User: The target is a plasmid stabilization system protein from Alphaproteobacteria: MNVNFTPQAIADLGEIHIRISQFDRNAADRVLSRIRQVIEIFESFPLLGREGGVEDTREFAISGLPYTIVYRILSPSDLDILTIVHQRKLYPPQED

The starting nanobody is: QVQLVESGGGSVQPGESLRLSCQASGRIFFIPAMAWYRQAPGKQRELVARITFSGSTEYGDSAWGRFTISRDNTRNTVYLQMTSLNVEDTAVYYCNGDLRGAGSPGDGEDYWGRGTQVTVSS

Structure prediction before any mutation:
Amino acid sequence: MNVNFTPQAIADLGEIHIRISQFDRNAADRVLSRIRQVIEIFESFPLLGREGGVEDTREFAISGLPYTIVYRILSPSDLDILTIVHQRKLYPPQED
Amino acid sequence: QVQLVESGGGSVQPGESLRLSCQASGRIFFIPAMAWYRQAPGKQRELVARITFSGSTEYGDSAWGRFTISRDNTRNTVYLQMTSLNVEDTAVYYCNGDLRGAGSPGDGEDYWGRGTQVTVSS
């Protein structure tokens, strides 16, 4: 499975790094490494994420981090990472 | 397989400039931190510059005020702009990609290029 990144996904990785770096630069680097390792799994197991709210999307919540990878399988051989979002933004609280 | 390929090395005279490039190829998604190291004959490999995914930089003492590291995340490419070169800058320059984000080379999940020679002589 060929995994591609959209410009939005690259920007999201940069924003995640900036936000964590304000508190701990080494932690920011480790979080990005963790996200990369999870994405590597999709090369072999592209159906691992659950079906998303938008047609033809899948979502994978990263264990131990507040981030969800949103991706799309374009063909039997191609997959796009669409965005990497903080779980509160993807599922905002509906109540007080 | 991930490969790092350096380019832009060569022979120059003192006071001149060079720009090194390093592009990751193969099955790679992104590299959390990238760096340039150098090794002169008879010396230990030393950090020249490091850059994080969001662009924060760290410079070794040898690069102070003369070298600039930058990167293009969409191409998985890192650059080293070297100015005011002198004979002490003669070395093999190595590109490093730190896949663990640990901040130190040799932590077991980093990649190294084969190096590019920079020679500064009259």

Where do they meet?

Expert: On a mostly helical surface. In CDR1, Phe29 and Phe30 cover a patch including target Phe5, Leu13, Leu32 and Ile39. CDR2 gathers around target His17, and the CDR3 backbone hydrogen-bonds to target Ser33 and Arg36. Numbering is sequential along each chain. All structures and outcomes here are computed, not measured.

User: What does T52H do?

Expert: Predicted affinity rises, making this design the incumbent. In CDR2, His52 keeps threonine's contacts with target His17 and Arg25 and adds a hydrogen bond to target Asp29, probably through its longer reach. Binder Glu58 also gains a salt bridge to that arginine.

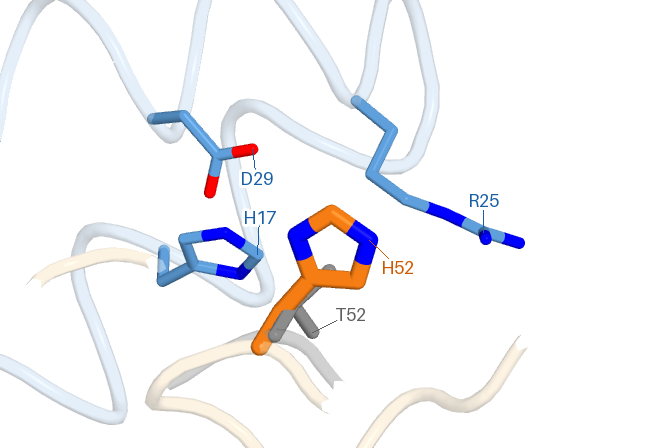
T52H beside target His17, Arg25 and Asp29, with the old side chain gray, the new orange and target residues blue. Throughout, dashed lines are the polar contacts of just the one model drawn; the description keeps to bonds found in a majority of the models.

User: And F30V, in CDR1?

Expert: It scores about level with the incumbent, which stays. Valine loses target Ile35 but still touches target Phe5, Leu13, Leu32 and Arg36, suggesting that a small hydrophobic group suffices.

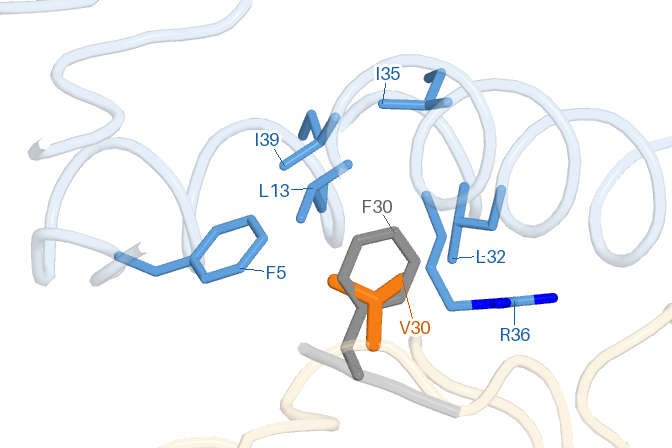
F30V among target Phe5, Leu13, Leu32, Ile35 and Arg36.

User: What about F30Y, A33T and R100Y together?

Expert: Predicted affinity falls sharply, and no reliable pose emerges. Binder Ala33 and Arg100 only graze the target beforehand, whereas Phe30 occupies the hydrophobic patch. A hydroxyl there may be costly, but no substitution is isolated.

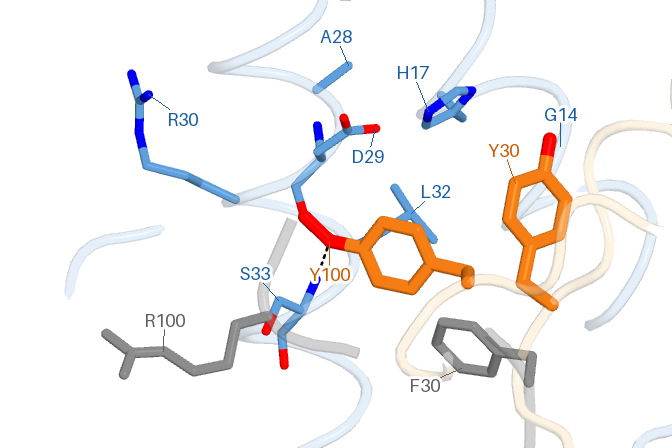
F30Y and R100Y, with target residues including Asp29, Arg30, Leu32 and Ser33.

User: How does S54G fare?

Expert: It is superior by the score and carries forward. Serine hydrogen-bonds to target His17 and rests against it and neighbouring Ile18; glycine makes just a backbone hydrogen bond to that histidine. Binder His52 gains a hydrogen bond to target Arg25, so removing the side chain may help CDR2 settle.

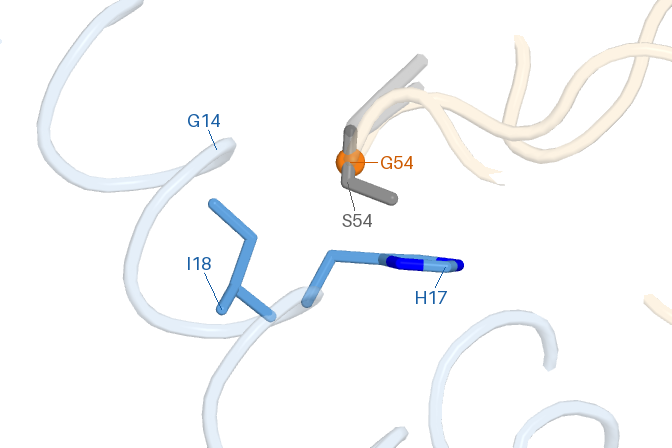
S54G beside target Gly14, His17 and Ile18.

User: What happens with R27S, F30Y and H52K?

Expert: The design scores far below the incumbent and cannot be placed with confidence. It replaces Arg27, which hydrogen-bonds to the target's N-terminus, the hydrophobic Phe30, and His52, partner to target Arg25 and Asp29. Any of these could be responsible.

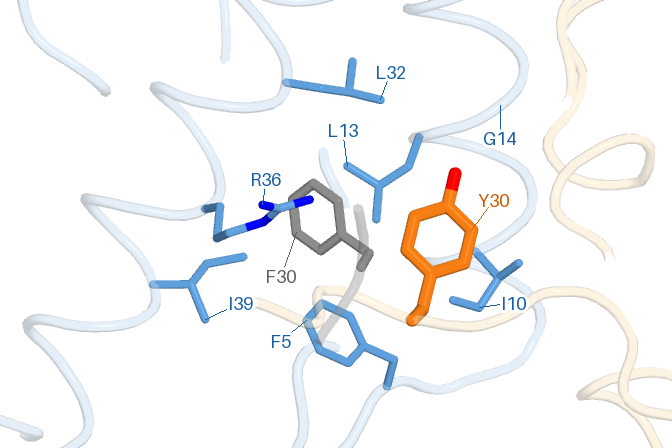
F30Y near target Phe5, Leu13, Leu32 and Arg36.

User: And I28V, H52T and S56R?

Expert: This design is far inferior by the score. Position 28 has no stable contact either way. Thr52 retains only target His17, while Arg56 brings positive charge beside target Arg25, whose salt bridge with binder Glu58 disappears. Repulsion and lost hydrogen bonds plausibly both contribute.

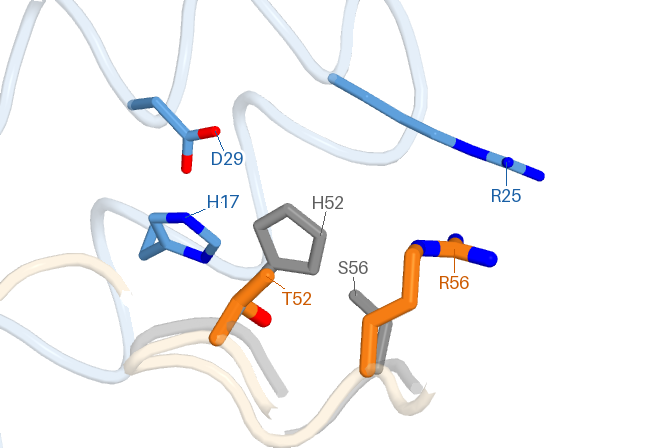
H52T and S56R beside target His17, Arg25 and Asp29.

User: What does F53I do in CDR2?

Expert: Predicted affinity falls steeply. The ring spans target Leu13, Gly14, His17 and Leu32, whereas isoleucine reaches only the first. The target's glycine probably leaves a hollow that a broad, flat side chain fills best.

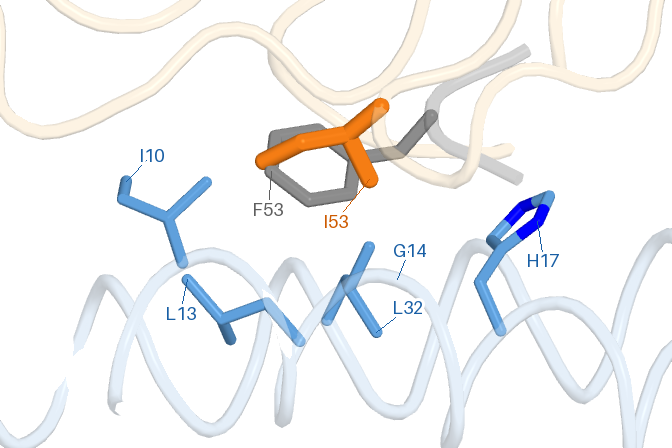
F53I among target Leu13, Gly14, His17 and Leu32.

User: And L99Y, in CDR3?

Expert: Predicted affinity barely moves, so Leu99 stays. Tyrosine keeps the backbone hydrogen bond to target Ser33 and adds hydrogen bonds to target Arg36 and Glu40. However, binder Glu109 loses its salt bridge to that arginine, perhaps cancelling the gain.

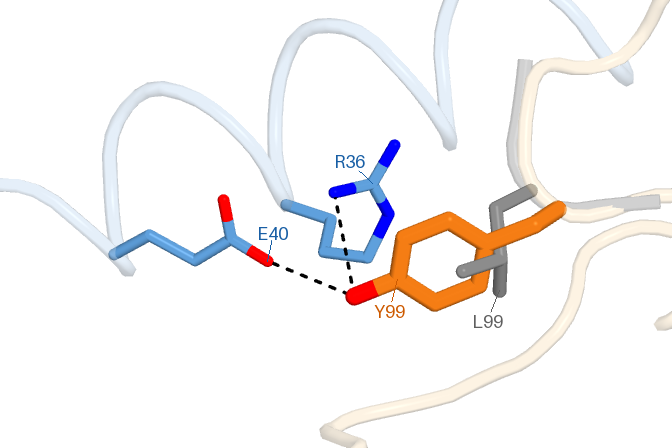
L99Y beside target Arg36 and Glu40.

User: What about F29L?

Expert: It scores about the same and is not kept. Despite its starting contacts, Phe29 has no lasting hold on the target in this incumbent, and leucine merely brushes target Phe5.

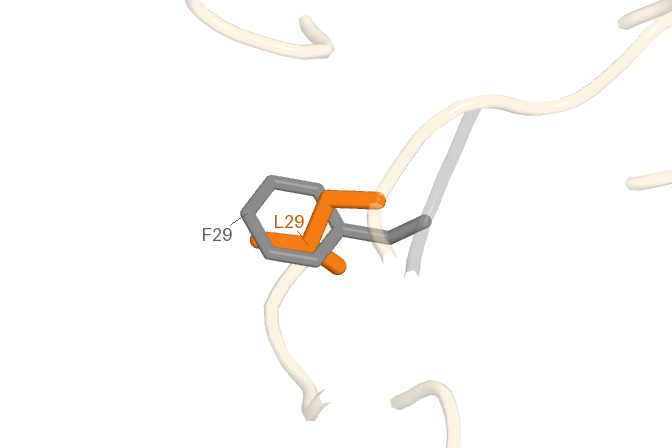
F29L, with no target residue close enough to draw.

User: How does G54L fare?

Expert: It scores far below the incumbent, with no dependable pose. Glycine brings its backbone within hydrogen-bonding distance of target His17, so leucine probably collides with the helix or distorts the loop.

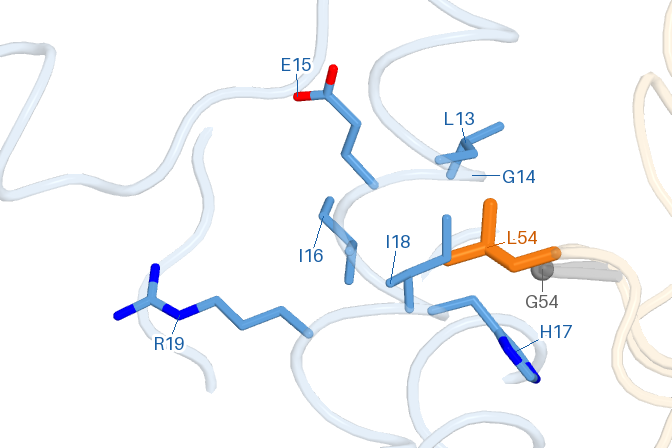
G54L laid onto the earlier design's pose, near target Gly14, His17 and Ile18.

User: And H52S?

Expert: Predicted affinity falls a long way. Serine scarcely reaches target His17 and Asp29, and histidine's hydrogen bonds to target Arg25 and Asp29 vanish. Polarity without reach seems insufficient.

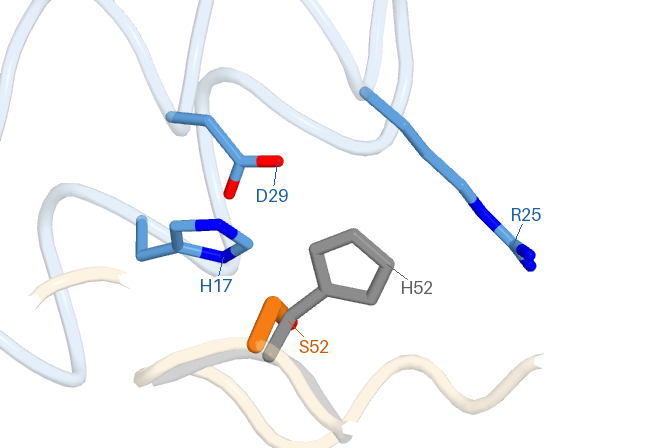
H52S beside target His17, Arg25 and Asp29.

User: What does T57S change?

Expert: The design roughly ties the incumbent, so Thr57 remains. Either residue only skims target Arg25, suggesting that this CDR2 methyl group matters little.

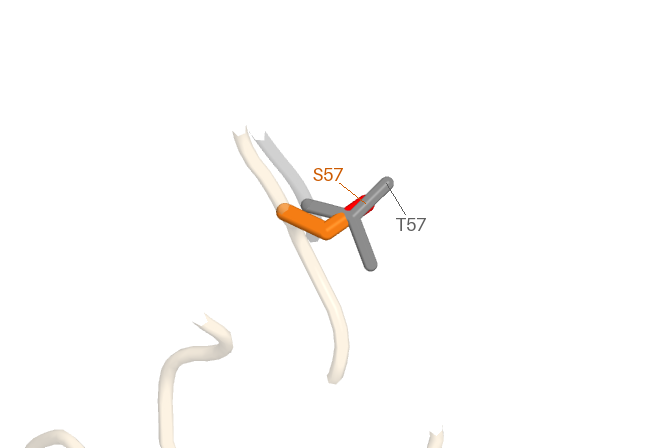
T57S, with no target residue near enough to show.

User: What about F30W?

Expert: It is inferior by the score. Tryptophan keeps all of phenylalanine's partners and adds a backbone hydrogen bond to target Arg36, so the contacts do not explain the drop. Crowding is one possibility.

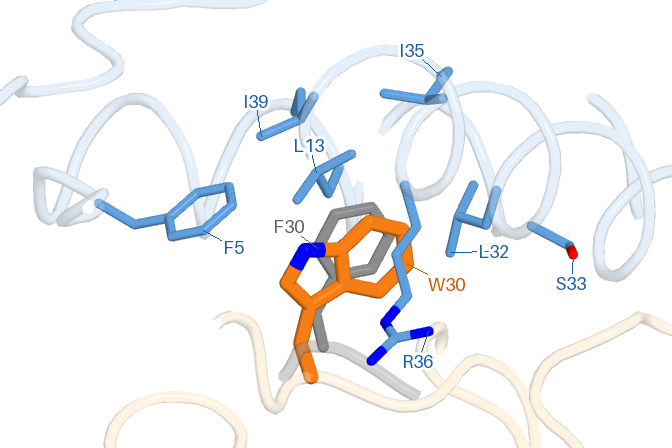
F30W among target Phe5, Leu13, Leu32, Ile35 and Arg36.

User: And F30V, S56D and E109G together?

Expert: Predicted affinity rises, and all three enter the incumbent. Val30 holds the hydrophobic patch apart from target Ile35. Asp56 turns a glancing contact with target Arg25 into a salt bridge, while Gly109 in CDR3 gives up one with target Arg36. The new charge pairing is a plausible contributor, but the gain belongs to the combination.

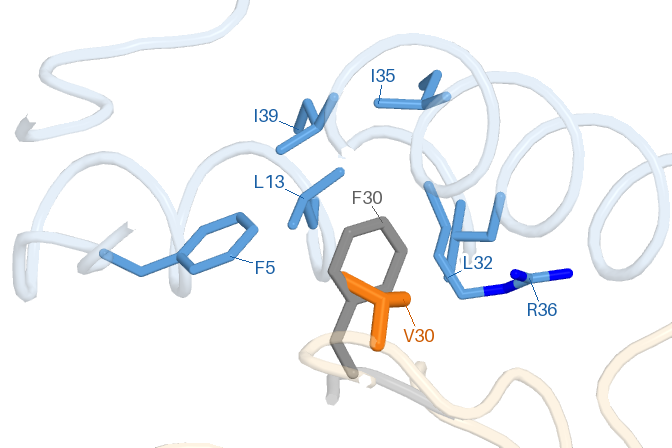
F30V beside target Phe5, Leu13, Leu32 and Arg36.

User: What does F29L do in this background?

Expert: It scores above the incumbent and replaces it. Again, a disengaged phenylalanine gives way to a leucine that grazes target Phe5, which hardly explains the gain. Since the same substitution is neutral earlier, its effect may depend on its surroundings.

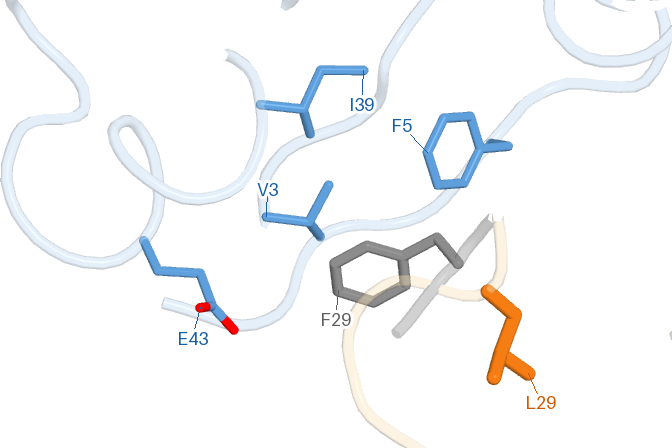
F29L near target Val3, Phe5, Ile39 and Glu43.

User: How about H52D?

Expert: The design is far inferior by the score. Aspartate forms a salt bridge with target Arg25, but binder Glu58 loses its own, and the hydrogen bond to target Asp29 goes. Another acid here probably repels that aspartate and competes for the arginine.

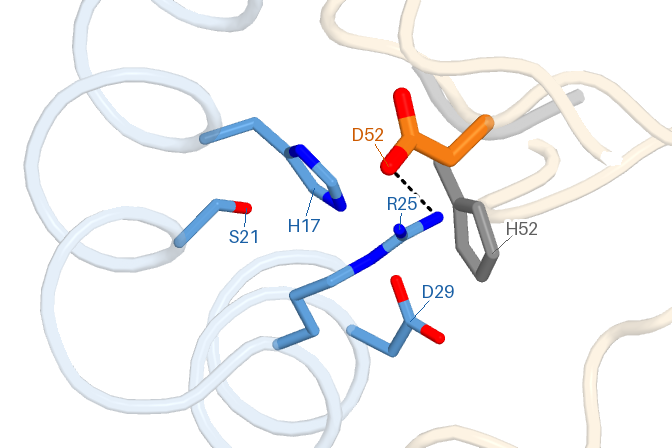
H52D beside target His17, Ser21, Arg25 and Asp29.

User: And L29I?

Expert: Predicted affinity is essentially unchanged, and Leu29 stays. The faint touch on target Phe5 disappears, as does binder Ile28's packing against target Arg36, apparently at little cost.

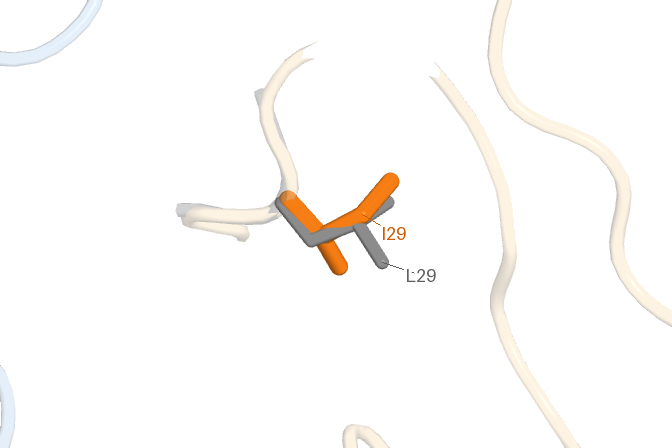
L29I, with no target residue within drawing range.

User: What happens with D56S?

Expert: It scores on a par with the incumbent, which keeps Asp56. Serine gives up the salt bridge and only brushes target His17 and Arg25. That bridge therefore looks dispensable here, which cautions against crediting it for the triple substitution's gain.

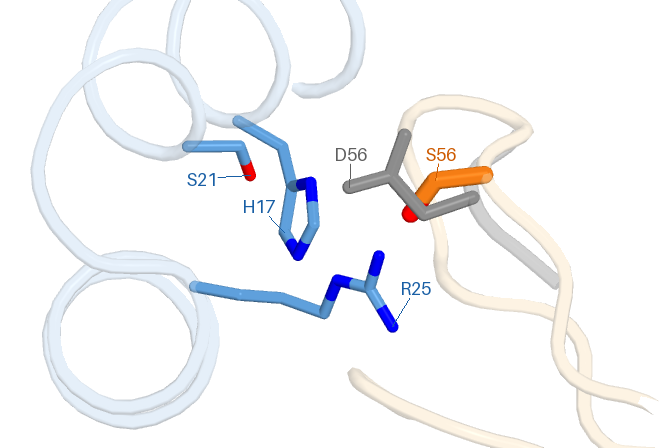
D56S near target His17, Ser21 and Arg25.

User: And F53S?

Expert: Predicted affinity falls heavily, leaving no trustworthy pose. A small polar side chain presumably cannot replace the ring's coverage of target Leu13, Gly14, His17 and Leu32.

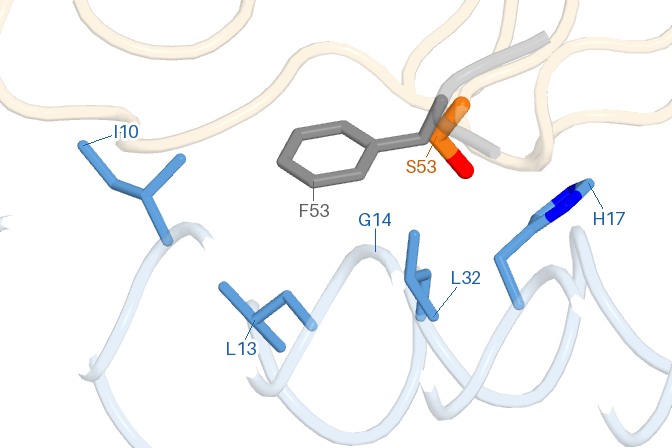
F53S laid onto the earlier design's pose, among target Leu13, Gly14, His17 and Leu32.

User: Which design is best overall?

Expert: The one carrying F29L, F30V, T52H, S54G, S56D and E109G, which scores far above the start and has a confidently predicted interface: QVQLVESGGGSVQPGESLRLSCQASGRILVIPAMAWYRQAPGKQRELVARIHFGGDTEYGDSAWGRFTISRDNTRNTVYLQMTSLNVEDTAVYYCNGDLRGAGSPGDGGDYWGRGTQVTVSS

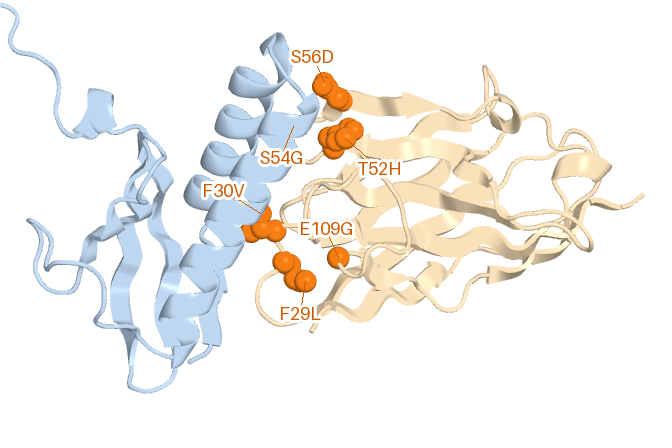
The final complex, with the target pale blue, the binder pale orange and side chains that differ from the start as orange spheres.

User: What does this target want from a binder?

Expert: The predictions favor a closely fitted CDR2: Phe53's ring over target Leu13 and Gly14, a minimal Gly54 against target His17, and His52 reaching between target Arg25 and Asp29. Binder Glu58 and Asp56 pair with that arginine, though serine serves about as well at 56.

In CDR1, they favor a hydrophobic residue of moderate size at 30, either valine or phenylalanine. In the final model, Ile28 covers target Val3, Phe5 and Ile39, with Leu29 peripheral, and Arg27 pairs with target Glu43. In CDR3, position 99 offers its backbone to target Ser33 and accepts leucine or tyrosine.

They disfavor serine or aspartate at 52, losing the ring at 53, bulk at 54 and tryptophan at 30. Tyrosine at 30 and positive charge at 52 or 56 are also suspect, though seen only in combinations.